# Design review: a minibinder against a bacterial protein-tyrosine-phosphatase

The target is a bacterial protein-tyrosine-phosphatase.

Target sequence: MTRVLFLCTGNYFRSRFSEALFQHLISEDQADDSLEVASAGLKVTVDSGNVGPMAAEAITAVRERNIVIDPDLLAMPRQVEDADLRAADVVVAVDAAAHRPMVRERYPAWEDRIRFWAVKDLGEEEGGDPISQLDANVRELFEELNSAVPR

Starting binder: MTIKEAAEKVIEALRDAKARGEPPDKDAVRRLAGELKVAAVDDPETLQMIKRLFLFIEGDGFDEALDVLQDIARRH

The two are predicted to dock like this:
Amino acid sequence: MTRVLFLCTGNYFRSRFSEALFQHLISEDQADDSLEVASAGLKVTVDSGNVGPMAAEAITAVRERNIVIDPDLLAMPRQVEDADLRAADVVVAVDAAAHRPMVRERYPAWEDRIRFWAVKDLGEEEGGDPISQLDANVRELFEELNSAVPR
Amino acid sequence: MTIKEAAEKVIEALRDAKARGEPPDKDAVRRLAGELKVAAVDDPETLQMIKRLFLFIEGDGFDEALDVLQDIARRH
């Protein structure tokens, strides 16, 4: 069993979409015995302005791909804990510029063990289309990990 | 599930807890309100009402949450 953990700041948009797409790919390829996925946030706060379990933009992107939203995706945003990191085989933080400092501060032993992408949040000027970038990155990761499974 | 149906599920959960004289199970209420958000994702006015709904749920304003939910259900 290979356990994947997606991290963003708030566990509301980027890591939720990544988890939903990765789970869809697991189910589509019948890889449930080989791969698991979860998500969490590096800085989940009450004053973030986030409302409910998942950003509307992520819900729309998931539905446009005909992905069924699992009840587990409707859990409220959750702060990552040491136990989550230790349980995961692959940890991805979606934006190195924002997330590497957060990891360095709170989980310094993990800075060199986490994979970092470069996917900016909604409304950040240097960002492109975060959903398209996450889609490509998640699919690439899935192919990497699924092809490594012994047959 | 329609917006009306999803709103009525949250209403039922809040009313059931009130009838028992118990605080609602906030995790269950949040999940049901999450289903309402999914149903309403293409309805900006309802999404604004859902913002207020979550603020009331988190602040234990369950009577106010019921008022918002009834407005959502009546509009749909």

Nothing here has been measured: the structures and the effects on binding are all computed predictions.

## Arg31 to Tyr and Lys37 to Phe

Both mutations lie in binder helix 2. Arg31 hydrogen-bonds to the backbone of target Pro71 and rests against Ala75. Lys37 hydrogen-bonds to target Tyr12 and the backbone of Val51 and Met54, and touches Ile59.

The mutant is inferior by the score, so the starting binder remains the current lead. Tyr31 touches only target Pro71 and Phe37 only Ile59, while neighboring contacts shift. The lost hydrogen bonds probably account for the decline, though the two mutations cannot be separated.

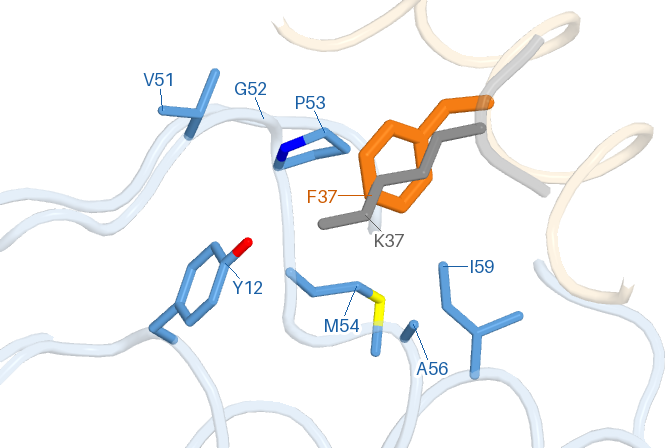
Lys37 to Phe, with the old side chain gray, the new one orange, and target residues including Tyr12, Val51, Met54 and Ile59 blue. Here and below, any dashes link polar atoms that lie close in one sampled model; the description keeps to bonds found in a majority of the models.

## Val38 to Thr

Binder Val38, in helix 2, sits against target Ile59 and Ile69, and its backbone hydrogen-bonds to target Arg63.

By the score, threonine is far inferior and is dropped. The mutant cannot be placed reliably on the target. Threonine is about the size of valine, which suggests that the trouble is a hydroxyl among nonpolar side chains.

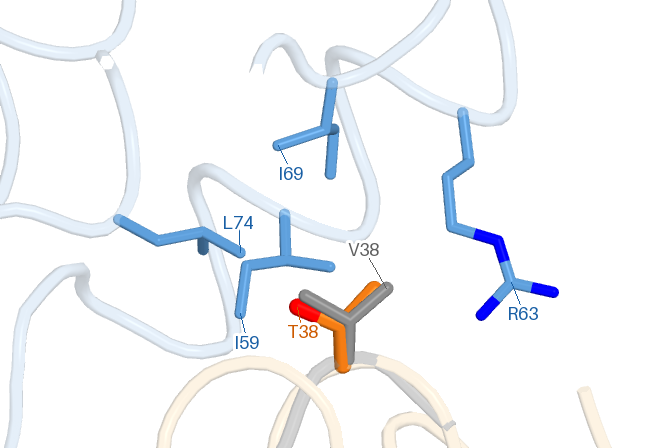
Val38 to Thr, overlaid on the current lead's pose, with target Ile59, Arg63, Ile69 and Leu74.

## Arg31 to Met and Phe54 to Leu

Binder Arg31 meets target Pro71 and Ala75, while Phe54, in binder helix 3, lies across the target loop of Val51, Gly52 and Pro53.

This pair proves far inferior and is not kept. Its predicted placement is too uncertain to give contacts. Losing arginine's hydrogen bond, the flat ring against the loop, or both could be responsible.

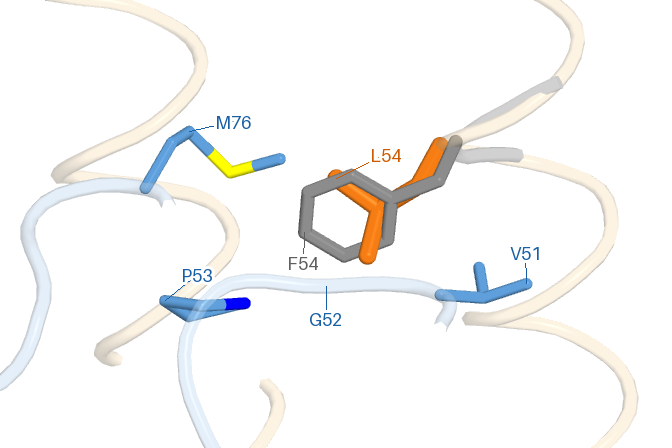
Phe54 to Leu, with target Val51, Gly52, Pro53 and Met76.

## Val38 to Ile

This mutation adds one carbon to the binder side chain that meets target Ile59 and Ile69.

The mutant is inferior by the score, and valine stays. Ile38 keeps valine's contacts and also reaches target Leu74, so the contacts do not explain the result. The space may be too tight for it.

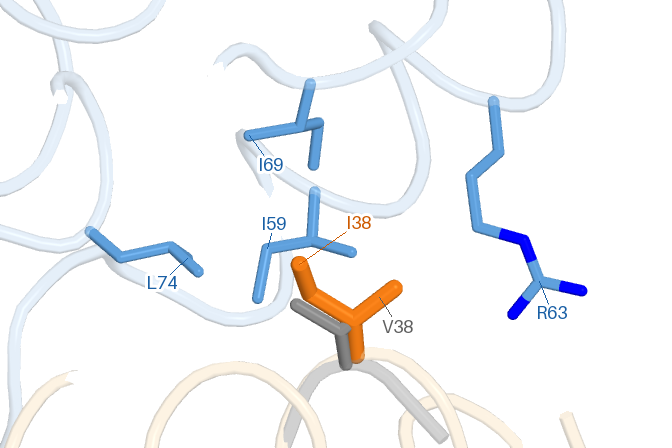
Val38 to Ile, with target Ile59, Arg63, Ile69 and Leu74.

## Glu35 to Leu and Val41 to Ile

Binder Glu35, in helix 2, touches target Leu74. Val41, in the following binder loop, rests on Ala56, Ile59 and Arg63 of a target helix.

The score is about level with the current lead's, and neither mutation is adopted. Leu35 adds target Pro71, Ile41 keeps the same partners, and binder Val38 reaches target Leu74. Either the extra contact is worth little or the two mutations offset each other.

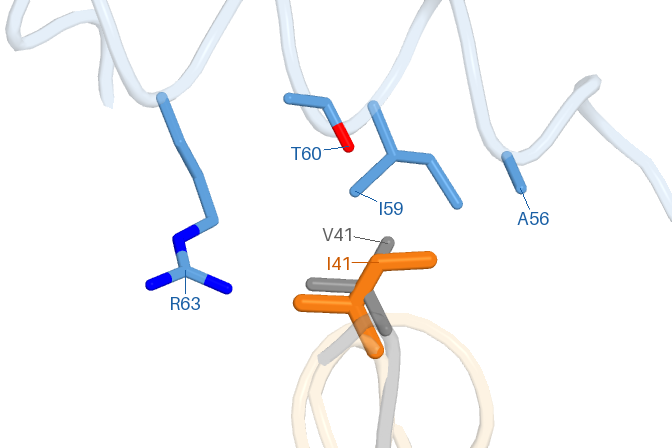
Val41 to Ile, with target Ala56, Ile59, Thr60 and Arg63.

## Arg30 to Gln and Phe54 to His

Binder Arg30, in helix 2, leans on target Met76, and binder Phe54 covers target Val51, Gly52 and Pro53.

Superior by the score, this mutant becomes the current lead. Both new residues keep their predecessors' partners, while binder Val38 gains target Leu74 and binder Leu55 gains target Val51. A smaller, more polar ring may suit the loop, or a neutral side chain may suit the target methionine. Neither mutation can be credited alone.

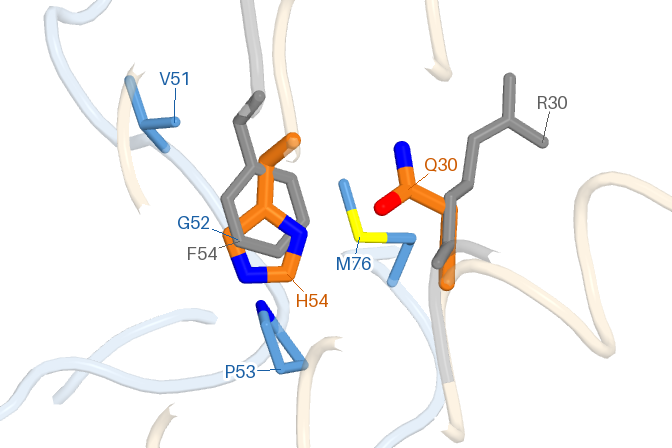
Phe54 to His and Arg30 to Gln, with target Val51, Gly52, Pro53 and Met76.

## Arg31 to Lys and Glu58 to Val

In the current lead, Arg31 forms a salt bridge with target Asp72, besides its hydrogen bond to Pro71 and contact with Ala75. Glu58, in binder helix 3, only grazes target Met76.

The score marks this mutant inferior, and it is set aside. Lys31 retains target Asp72 and Ala75 but loses the backbone hydrogen bond, and Val58 remains marginal. Charge alone seems not to replace arginine's guanidinium group, although Val58 may share the blame.

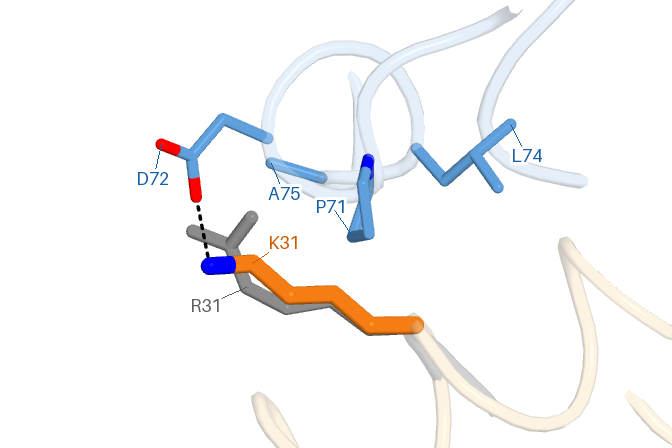
Arg31 to Lys, with target Pro71, Asp72, Leu74 and Ala75.

## Phe62 to Tyr

Phe62, in binder helix 4, has no consistent contact with the target.

The mutant scores about the same and is not carried forward. Tyr62 also finds no lasting partner, which probably leaves its hydroxyl with little to contribute.

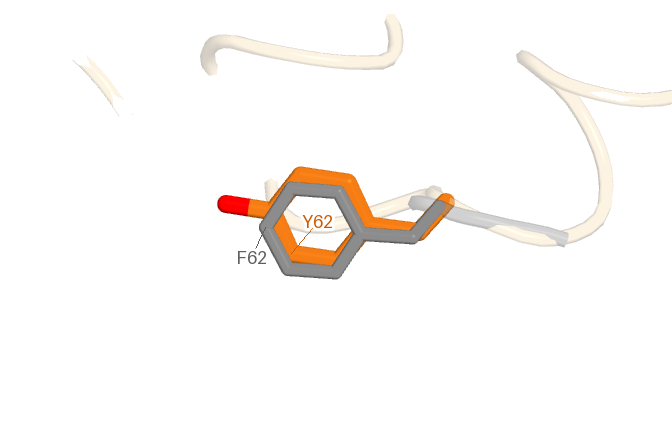
Phe62 to Tyr, with no target residue near enough to draw.

## Lys37 to Met

Binder Lys37 hydrogen-bonds to target Tyr12 and the backbone of Val51 and Met54, and lies alongside Ile59.

Methionine is far inferior by the score, so lysine stays. Met37 touches target Pro53 and Ile59 but makes none of those hydrogen bonds, and binder His54 loses target Val51. Since methionine is similarly long and flexible, lysine's amino group appears to be what matters, consistent with the earlier phenylalanine mutant.

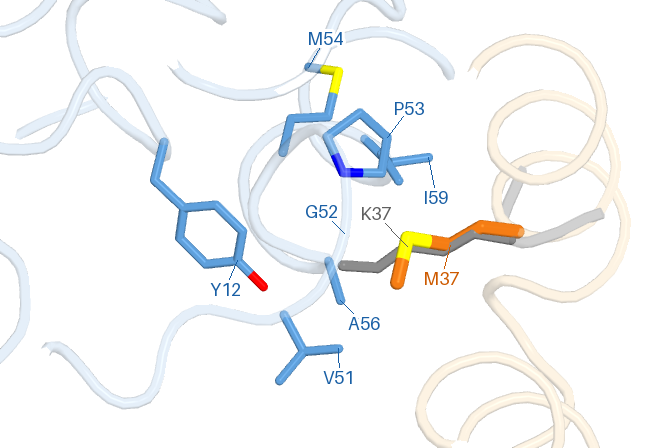
Lys37 to Met, with target residues including Tyr12, Val51, Pro53, Met54 and Ile59.

## Val38 to Lys

In the current lead, Val38 nestles among target Ile59, Ile69 and Leu74.

The lysine mutant comes out far inferior and is discarded. No dependable arrangement of the complex emerges. A long, charged side chain is probably hard to bury in this hydrophobic patch.

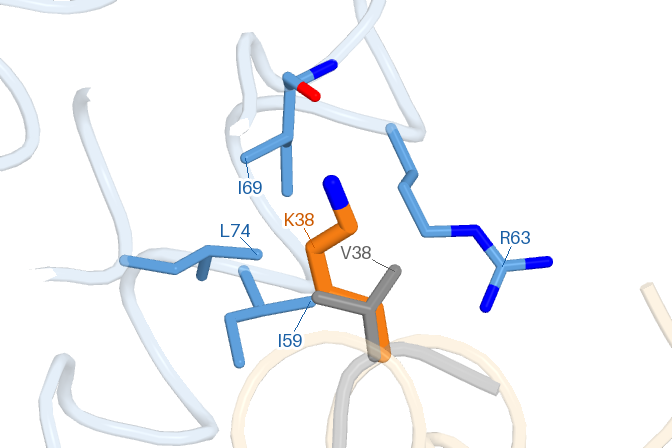
Val38 to Lys, overlaid on the current lead's pose, with target Ile59, Arg63, Ile69 and Leu74.

## Pro23 to Gln

Pro23 lies in a binder loop and has no stable partner on the target.

The score hardly moves, and proline is retained. Gln23 likewise stays out of the interface, the likely reason for the indifference.

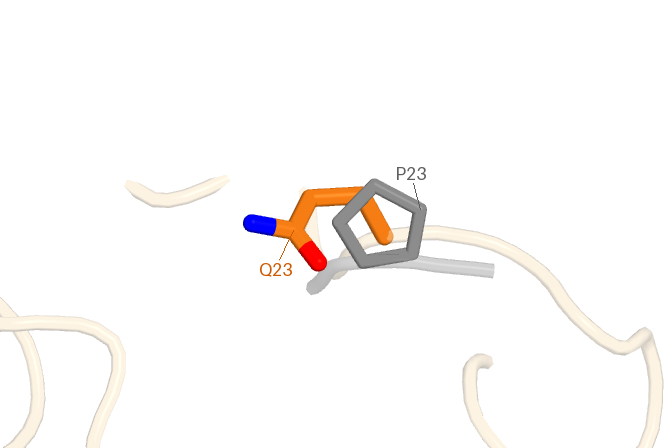
Pro23 to Gln, with no target residue close enough to show.

## Lys9 to Asn

Lys9, in binder helix 1, makes no persistent target contact.

This mutant roughly ties with the current lead, which stands. Asn9 does not engage the target either, so the lost charge seems unimportant to predicted binding.

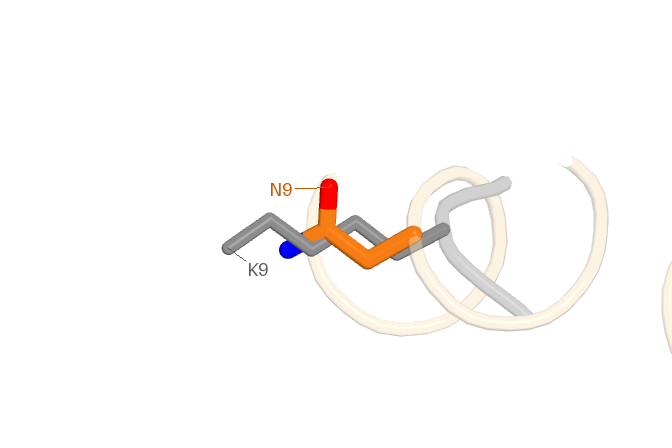
Lys9 to Asn, with no target residue within drawing range.

## Arg31 to Asn and Val38 to Ala

Two binder side chains are shortened: Arg31, which reaches target Pro71, Asp72 and Ala75, and Val38, which meets target Ile59, Ile69 and Leu74.

The result is far inferior by the score, and both mutations are dropped. The binder's position on the target becomes uncertain. Asparagine may fall short of the target loop and alanine may leave a cavity, but their shares are unknown.

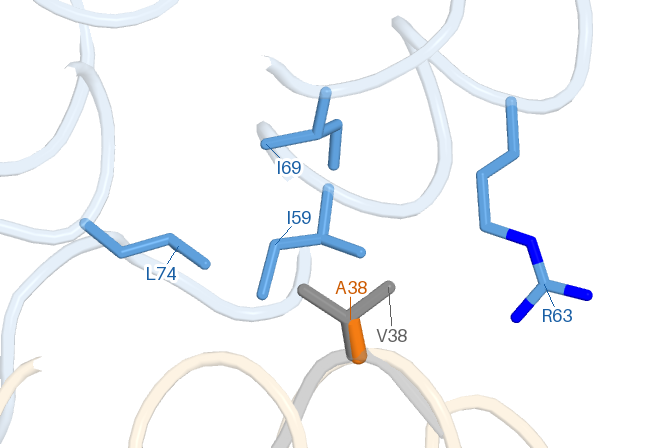
Val38 to Ala, overlaid on the current lead's pose, with target Ile59, Arg63, Ile69 and Leu74.

## Gln30 to Met and Gly34 to Trp

Binder Gln30 touches target Met76, while Gly34, a turn further along helix 2, just brushes target Pro53 and Leu74.

By the score this mutant is far inferior, leaving the current lead in place. It has no trustworthy predicted placement. Glycine plausibly allows a close approach that tryptophan blocks, though Met30 may also contribute.

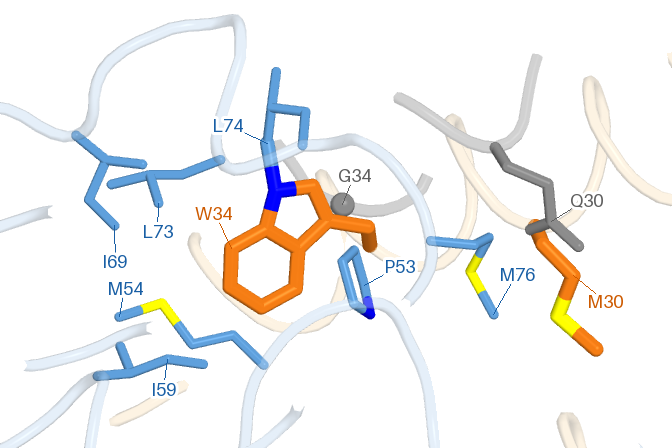
Gly34 to Trp and Gln30 to Met, with target residues including Pro53, Met54, Leu74 and Met76.

## Val38 to Ile alongside Gln30 and His54

This mutation is now made in a binder whose Val38 already touches target Leu74 as well as Ile59 and Ile69.

Isoleucine is again inferior by the score and is not kept. Its partners match valine's, including the backbone hydrogen bond to target Arg63. The contacts offer no explanation, but the repeat supports a size limit.

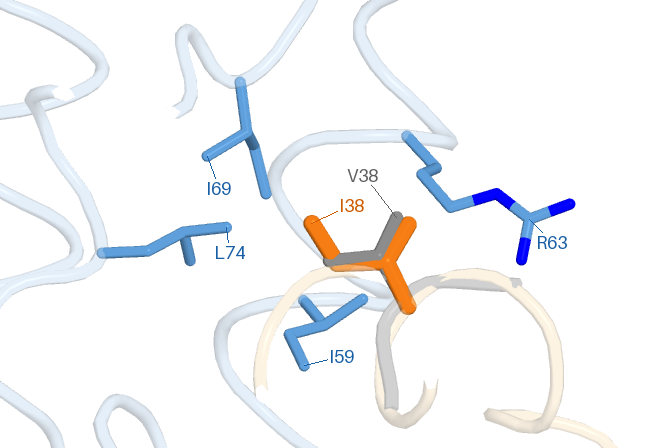
Val38 to Ile, among target Ile59, Arg63, Ile69 and Leu74.

## Glu35 to Met

Binder Glu35, in helix 2, rests against target Leu74 alone.

The mutant is far superior by the score and becomes the current lead. Met35 stretches along target Ile69, Asp70, Pro71 and Leu74, and binder Arg31 now also presses against Pro71. Removing a negative charge near target Asp70 may help, but leucine did that too, without a gain when paired with Ile41. Methionine's flexible reach is therefore the likelier explanation.

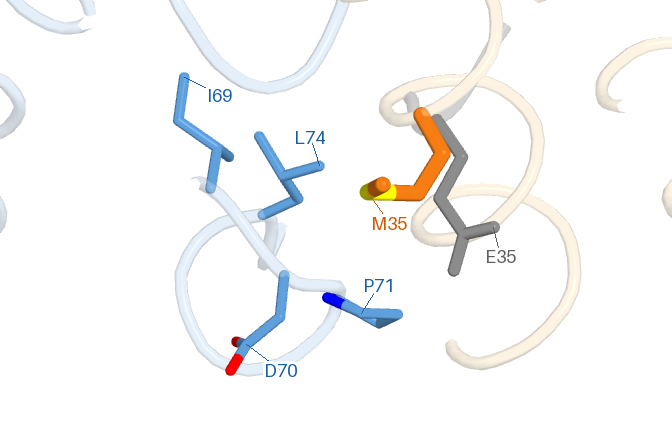
Glu35 to Met, with target Ile69, Asp70, Pro71 and Leu74.

## The resulting design and what the target favors

The best design carries Arg30 to Gln, Glu35 to Met and Phe54 to His. It is far superior to the starting binder by the score, and its interface is predicted with confidence.

Final binder: MTIKEAAEKVIEALRDAKARGEPPDKDAVQRLAGMLKVAAVDDPETLQMIKRLHLFIEGDGFDEALDVLQDIARRH

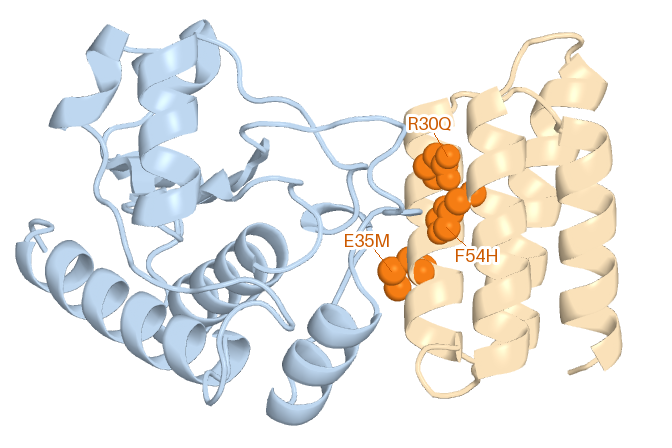
The whole final complex, with the target pale blue, the binder pale orange, and side chains that differ from the start as orange spheres.

The predictions favor an interface carried by binder helix 2. Position 37 calls for lysine, to hydrogen-bond with target Tyr12 and the nearby loop backbone. Position 38 calls for valine against target Ile59, Ile69 and Leu74, and position 35 for a long, flexible, nonpolar side chain such as methionine. Arg31 and Gly34 also look worth preserving, though that evidence comes only from double mutants.

Around this core, binder Gln30 and His54 are favored as a pair. Binder Val41 covers the target helix, while binder Lys51 and Leu55, neither of them varied, meet target Val51. The mutations at binder positions 9, 23 and 62 make little difference. The predictions argue against nonpolar replacements at 37 and polar, charged or larger residues at 38, and more tentatively against bulk at 34 or giving up arginine at 31.